# Nanobody variants against a bacterial CSD domain-containing protein

Target, a bacterial CSD domain-containing protein: MQKGIIKKIDYIKGFGFILTEDEDEVFFNFRDVHPKFKNKVFKEGETVGFDLKREMKGDRAINLRQV

Starting nanobody, numbered sequentially along the chain: QVQLVESGGGLVQPGGSLRLSCVASGFTSSSNSFAVYGWFRQAPGKEREGLSRINYRSNSTTSYSDSVKGRFTISRDNAKNTVYLQMNSLKPEDTAVYYCARFVPDYLGGGWKDYWGQGTQVTVSS

Computed backbone of the complex, before any changes:
Amino acid sequence: MQKGIIKKIDYIKGFGFILTEDEDEVFFNFRDVHPKFKNKVFKEGETVGFDLKREMKGDRAINLRQV
Amino acid sequence: QVQLVESGGGLVQPGGSLRLSCVASGFTSSSNSFAVYGWFRQAPGKEREGLSRINYRSNSTTSYSDSVKGRFTISRDNAKNTVYLQMNSLKPEDTAVYYCARFVPDYLGGGWKDYWGQGTQVTVSS
Repeated sequence: MQKGIIKKIDYIKGFGFILTEDEDEVFFNFRDVHPKFKNKVFKEGETVGFDLKREMKGDRAINLRQV
Repeated sequence: QVQLVESGGGLVQPGGSLRLSCVASGFTSSSNSFAVYGWFRQAPGKEREGLSRINYRSNSTTSYSDSVKGRFTISRDNAKNTVYLQMNSLKPEDTAVYYCARFVPDYLGGGWKDYWGQGTQVTVSS
């Protein structure tokens, strides 16, 4: 599990970006939120936990969770 | 104008080496902060395959596909706005057009915006 800060979130389109501790950005879709937290409203500036999924275009956060 | 230009392709014998270069131009320095550069290839009749990527900022975090891991090395020179692919131990199955790509966050649509070079031919043959 890694931690980061939500930098951008679009509630209408259902996605966001997290600034990681390594100063990278990773992308998440609301589908990638951990099922336990699917009803939580995440906010910009919030510290979150996630698992990193490496992809060739750019990394994704999956299993996004409250920490 | 944003542009990616590959060079360094050519004909090489099996077991040989090549170094590809990708020069990025037209990008502002602030737009580089979250850029990801990747190398891809496409052989005739096959789908384009992702090979390697490097993050611009975060201590050059890299990753590789299994097909090239251990043989290919991605690197960058930020002063020259250039990304490299060092290809060692080349095999005939590495014959393809090699493409450089740049990905940046798309804050409006989600995911990443992509920019592609024109490609450079690599041929590995006796």

All structures and binding outcomes here are computed predictions, not assay results.

## Gly111Ile

Statement: Gly111Ile would impair predicted recognition of the target. True?

Result: True, predicted recognition is impaired, so the starting design remains the incumbent, or best so far. Gly111 in CDR3 grazes target Phe17 and Phe27. With isoleucine, no reliable complex emerges, perhaps because a branched side chain lacks room beside those rings.

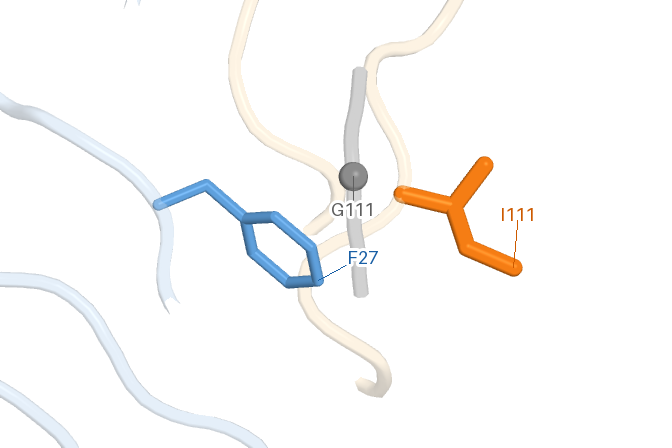
Gly111Ile laid onto the earlier pose near target Phe27, with the old residue gray, the new orange and the target blue. Each close-up shows one of several predicted models, with close polar atoms joined by dashes; some don't hold up in repeat predictions, and the text doesn't count them.

## Pro105Trp

Can Pro105Trp be regarded as beneficial for modelled engagement of the target?

Result: No, it is predicted to be highly detrimental, and the incumbent stays. Pro105 in CDR3 rests against target Phe17, whereas the tryptophan variant cannot be placed confidently. A compact ring that restrains the loop probably suits this spot better than a bulky indole.

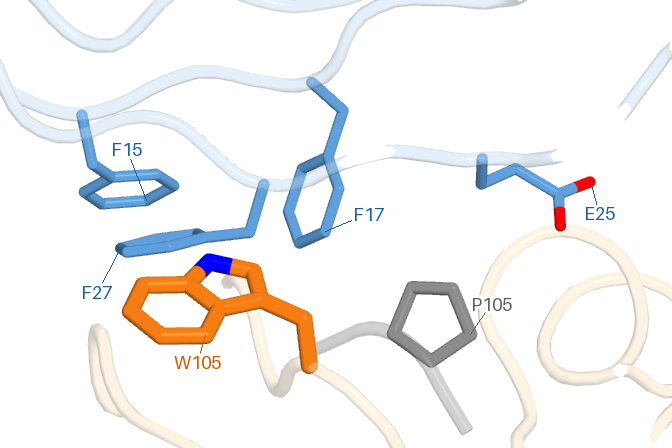
Pro105Trp with target Phe15, Phe17, Glu25 and Phe27.

## Gly111Val

Would swapping the incumbent for the Gly111Val variant improve predicted binding?

Result: No, it is a predicted setback and is dropped. Glycine's faint contact with target Phe17 and Phe27 again gives way to an uncertain complex. Valine is smaller than isoleucine, so even modest branching may crowd this part of CDR3.

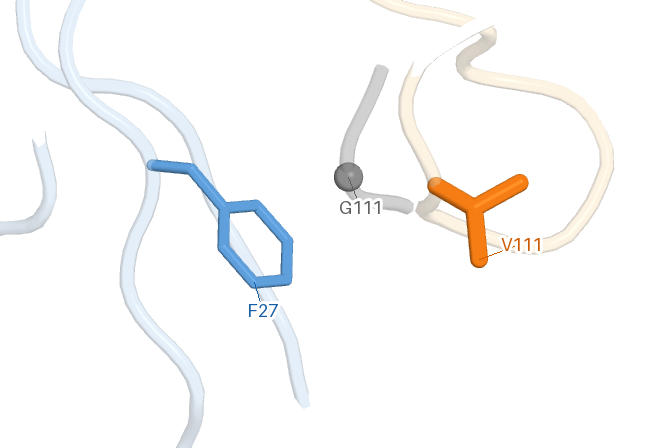
Gly111Val laid onto the earlier pose, beside target Phe27.

## Arg53Glu

Statement: Arg53Glu would impair modelled recognition. True?

Result: True, modelled recognition suffers greatly, and arginine stays. In CDR2, Arg53 forms a salt bridge with target Asp59, hydrogen-bonds to the Glu55 backbone and lies against Met56, despite the target's positive Arg54 nearby. The glutamate variant has no dependable placement, plausibly because Asp59 repels it.

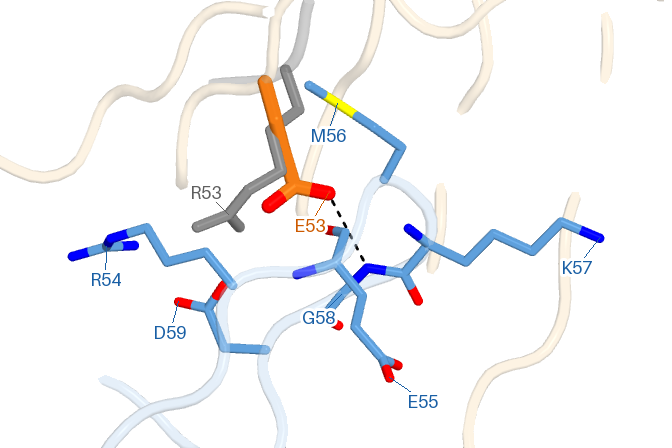
Arg53Glu with the target stretch from Arg54 to Asp59.

## Leu108Thr

Can Leu108Thr be expected to benefit engagement of the target?

Result: Yes, it is predicted to be beneficial, and this variant becomes the incumbent. Both residues make a backbone hydrogen bond from CDR3 to target Lys13, so the contacts do not explain the gain.

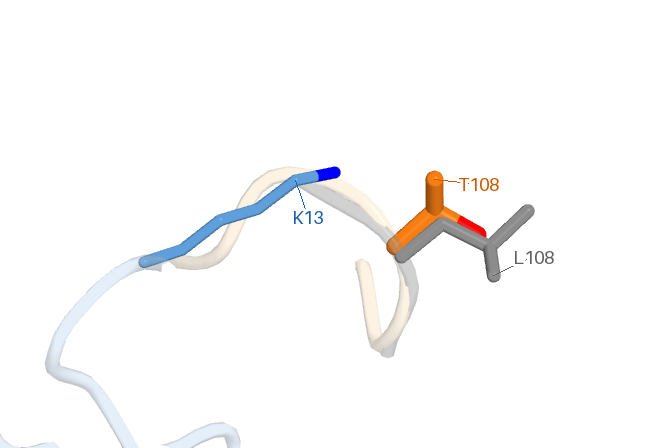
Leu108Thr beside target Lys13.

## Arg53His and Gly109Met

Would adopting Arg53His with Gly109Met improve our hit in the predictions?

Result: No, the pair is a computed setback and is discarded. His53 keeps the bond to the target's Glu55 backbone but loses the Asp59 salt bridge and Met56 contact. Met109 in CDR3 only brushes target Lys13 and Phe15, much as glycine brushes Phe15, and binder Trp112 leaves target Phe27. Losing arginine's reach and charge is a plausible cause, though neither change is isolated.

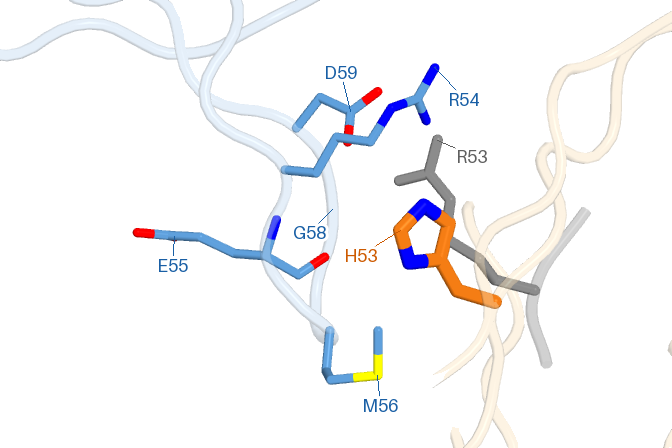
Arg53His with target Arg54, Glu55, Met56, Gly58 and Asp59.

## Phe34Gly

Statement: Phe34Gly would impair predicted recognition. True?

Result: Not true; predicted recognition improves greatly, and the change is carried forward. Phe34 in CDR1 presses against target Leu19, Asp24 and Glu25, while glycine merely skims Glu23 and Glu25. However, binder Ser33 gains a hydrogen bond to target Glu25, and target Asp24 gains packing from binder Asn55 and a backbone hydrogen bond from binder Ser58. Removing the ring seems to let polar neighbors settle onto this acidic strand.

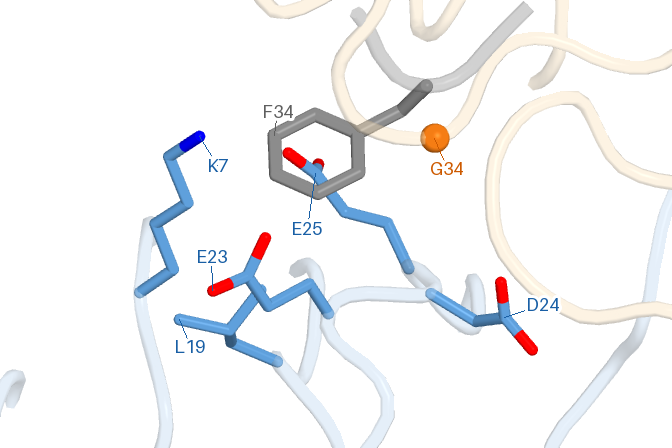
Phe34Gly with target Lys7, Leu19, Glu23, Asp24 and Glu25.

## Gly110Phe

Can Gly110Phe be regarded as beneficial for computed engagement?

Result: No, it is predicted to be detrimental, so glycine stays. The new CDR3 ring lies against target Phe15 and Phe27, which glycine hardly reaches. Binder Gly109 gains a backbone hydrogen bond to target Lys13, while binder Val36 loses contact with target Lys57. These contacts do not readily explain the decline; the loop may need glycine's flexibility.

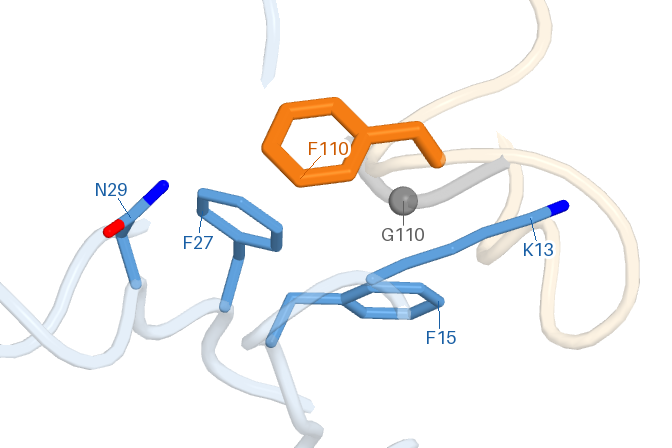
Gly110Phe with target Lys13, Phe15, Phe27 and Asn29.

## Ser60Arg

Would swapping the incumbent for the Ser60Arg variant improve modelled binding?

Result: No, it is a lateral move in the predictions and is not kept. This CDR2 position trades a backbone hydrogen bond to target Arg54 for a salt bridge with target Asp22. The two may roughly cancel.

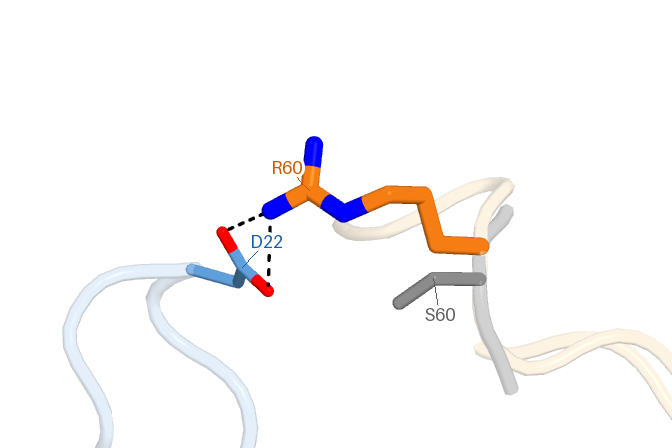
Ser60Arg beside target Asp22.

## Tyr107Phe

Statement: Tyr107Phe would impair computed recognition. True?

Result: True, computed recognition is severely impaired, and tyrosine stays. Tyr107 in CDR3 hydrogen-bonds to target Lys7 and Glu25 while nestling against Lys8, Phe17 and Glu25. Phenylalanine instead meets target Phe15 and Phe27, and binder Arg57 loses its packing against target Glu23. Only a hydroxyl is removed, suggesting that its bonds hold the ring in place.

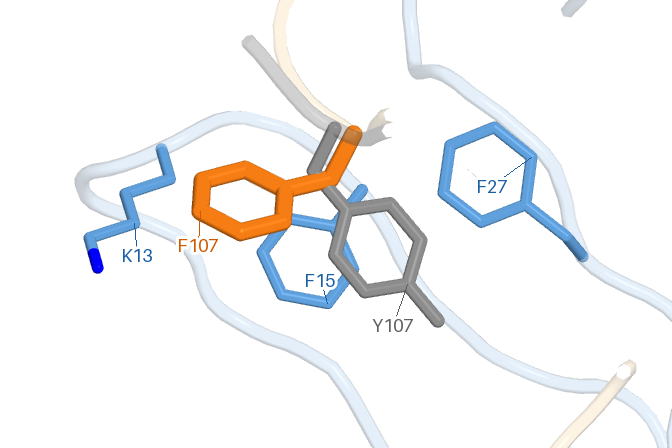
Tyr107Phe, with the old binder laid onto the new pose, near target Lys13, Phe15 and Phe27.

## Arg57Leu and Gly111Val

Can Arg57Leu with Gly111Val be expected to benefit engagement?

Result: No, the pair is predicted to be very detrimental and is dropped. In CDR2, Leu57 still touches target Glu23 but cannot form arginine's salt bridge. Val111, like glycine, scarcely meets target Phe17 and Phe27. Gly111Val is already unfavorable alone, so the lost charge cannot take all the blame.

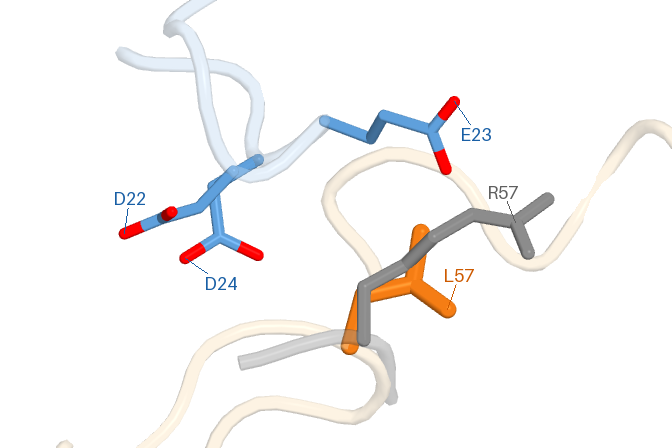
Arg57Leu with target Asp22, Glu23 and Asp24.

## Arg57Glu and Gly110Ile

Would adopting Arg57Glu with Gly110Ile improve predicted binding?

Result: No, it is a major predicted setback, and the incumbent stands. Binder Arg57 pairs with target Glu23, and binder Gly110 grazes target Phe15 and Phe27, but the variant yields no trustworthy complex. Repulsion from the acidic patch, crowding in CDR3 or both could be responsible.

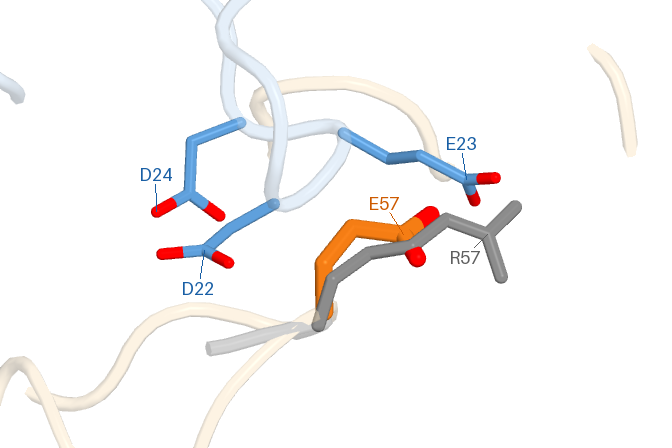
Arg57Glu laid onto the earlier pose, near target Asp22, Glu23 and Asp24.

## Thr108Ile

Statement: Thr108Ile would impair modelled recognition. True?

Result: Not true; modelled recognition stays about steady, and threonine is retained. The backbone hydrogen bond to target Lys13 persists, so threonine's hydroxyl appears dispensable. Unlike leucine, both residues branch at the beta carbon, which might help shape CDR3.

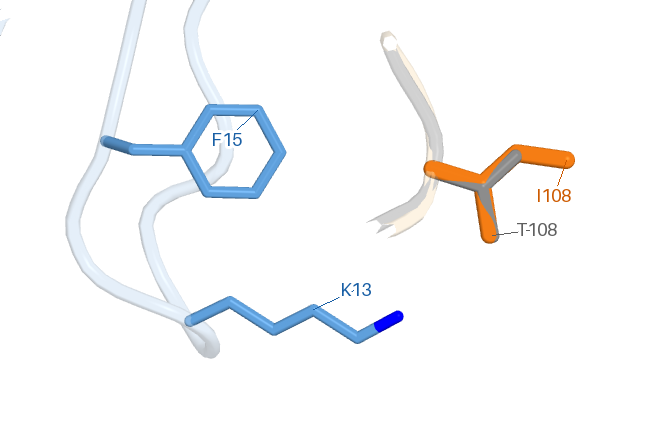
Thr108Ile with target Lys13 and Phe15.

## Phe103Leu and Pro105Gly

Can Phe103Leu with Pro105Gly be regarded as beneficial for predicted engagement?

Result: No, the pair is computed to be strongly detrimental and is left behind. In CDR3, Leu103 preserves packing against target Lys57, but Gly105 gives up most of proline's contact with target Phe17 and Glu25. Binder Trp112 gains contacts with target Glu25 and Asp59, while binder Ser33, Val36 and Ser58 lose interactions with target Glu25, Lys57 and Asp24, respectively. A looser loop may shift the interface, though either change could contribute.

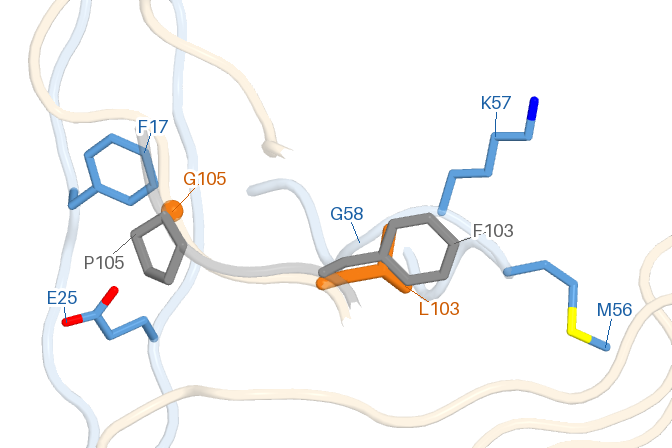
Phe103Leu and Pro105Gly with target Phe17, Glu25, Met56, Lys57 and Gly58.

## Ser58Asn and Gly109Lys

Would the variant with Ser58Asn and Gly109Lys be expected to improve our hit?

Result: No, predicted binding is much the same, so the incumbent stays. In CDR2, Ser58 makes a backbone hydrogen bond to target Asp24, whereas asparagine touches and hydrogen-bonds to both Asp22 and Asp24. Lys109 in CDR3, like glycine, makes little contact. The added polar bonds may only repay the cost of displacing water.

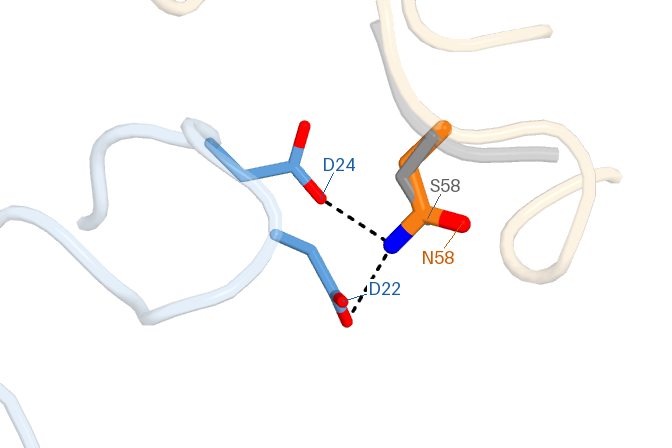
Ser58Asn with target Asp22 and Asp24.

## Val36Ser and Asn59Gly

Statement: Val36Ser with Asn59Gly would impair predicted recognition. True?

Result: Not true; predicted recognition improves markedly, and both changes enter the incumbent. Val36 in CDR1 rests on target Lys57, which serine only brushes, and CDR2 position 59 has no lasting target contact before or after. Binder Arg53 shifts its packing from target Met56 to Lys57 and gains hydrogen bonds to the Met56 and Gly58 backbones, while binder Thr61 loses packing against target Arg54. Extra room or flexibility may let the target loop seat better, but neither change can be credited alone.

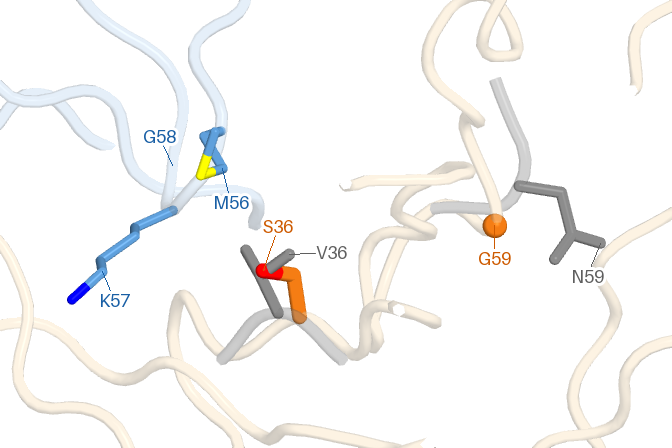
Val36Ser and Asn59Gly with target Met56, Lys57 and Gly58.

## Thr62Glu

Can Thr62Glu be regarded as beneficial for modelled engagement?

Result: No, it is predicted to be inconsequential and is not adopted. Either residue at this CDR2 position leans on target Arg54. Binder Tyr64 gains contacts with target Glu55 and Met56, but binder Arg53 loses its bonds to the target's Met56 and Gly58 backbones, possibly an even trade.

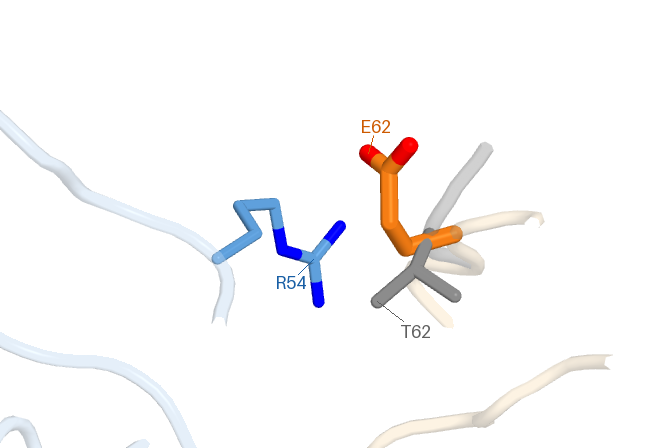
Thr62Glu beside target Arg54.

## Ser33Pro and Asn55Asp

Would adopting Ser33Pro with Asn55Asp improve computed binding?

Result: No, it is a predicted setback, and both changes are dropped. Proline in CDR1 forfeits serine's hydrogen bonds to target Lys7 and Glu25. In CDR2, Asp55 gains a salt bridge with target Arg54, but faces the like charges of target Asp24 and Asp59, where asparagine makes hydrogen bonds. Binder Arg53 also loses its bond to target Gly58. Either change could account for the decline.

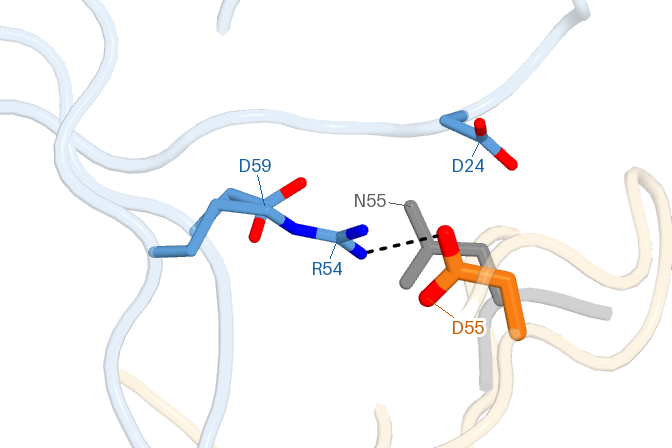
Asn55Asp with target Asp24, Arg54 and Asp59.

## Ser36Trp

Statement: Ser36Trp would impair modelled recognition. True?

Result: True, modelled recognition falls sharply, and serine stays. Serine lightly touches target Lys57, and tryptophan manages only glancing contact with target Arg54, Lys57 and Asp59. Although binder Asp114 gains packing against Lys57, binder Arg53 loses its bond to target Gly58, and binder Asn55 loses interactions with target Asp24 and Asp59. The bulk probably pushes CDR2 out of alignment with the target.

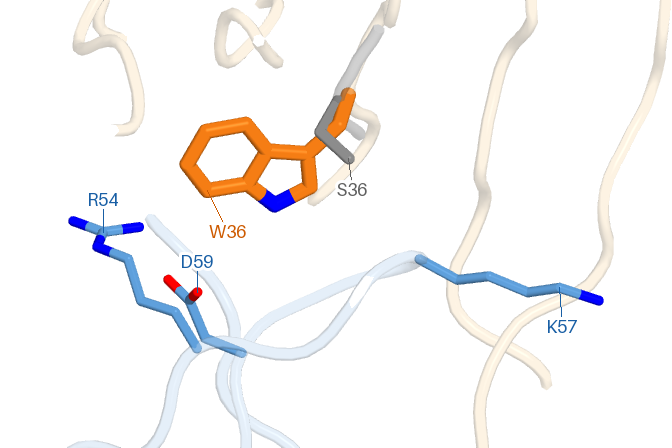
Ser36Trp with target Arg54, Lys57 and Asp59.

## What this target wants from a binder

The best design overall carries Phe34Gly, Val36Ser, Asn59Gly and Leu108Thr. Its interface is confidently modelled, and its predicted binding is far better than that of the starting design.

Its sequence: QVQLVESGGGLVQPGGSLRLSCVASGFTSSSNSGASYGWFRQAPGKEREGLSRINYRSGSTTSYSDSVKGRFTISRDNAKNTVYLQMNSLKPEDTAVYYCARFVPDYTGGGWKDYWGQGTQVTVSS

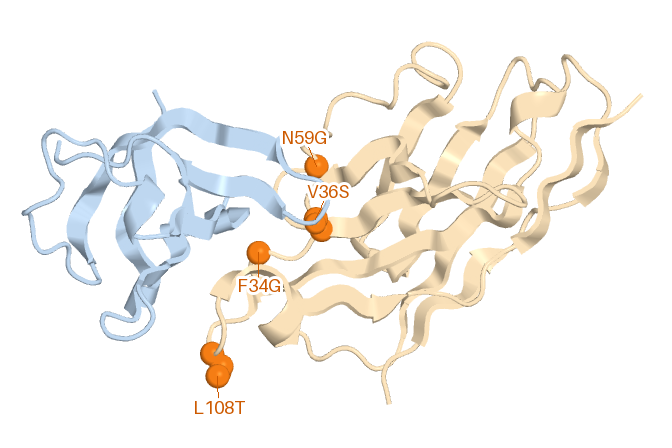
The whole final complex, with the target pale blue, the binder pale orange and side chains that differ from the start as orange spheres.

The predictions favor hydrogen-bond donors and positive charge facing the target's acidic residues. Binder Arg53 pairs with target Asp59 and grips the adjacent backbone, neutral binder Asn55 bridges target Asp24 and Asp59, and binder Arg57 lies against target Glu23. The hydroxyl-bearing Ser33 and Tyr107 of the binder both reach target Lys7 and Glu25.

In CDR3, they favor compact Pro105 against target Phe17 and a beta-branched residue at 108. The best design also keeps aromatic Trp112 against target Phe17 and Phe27, with binder Phe103 and Asp114 engaging target Lys57.

Small residues are favored at binder positions 34, 36, 110 and 111, although the gain with Ser36 is seen only alongside Gly59. The predictions argue against bulk at those positions or at 105, against an acid at 53, and against removing the Tyr107 hydroxyl. Acids at binder positions 55 and 57 also look unfavorable, though each is tested only together with another change.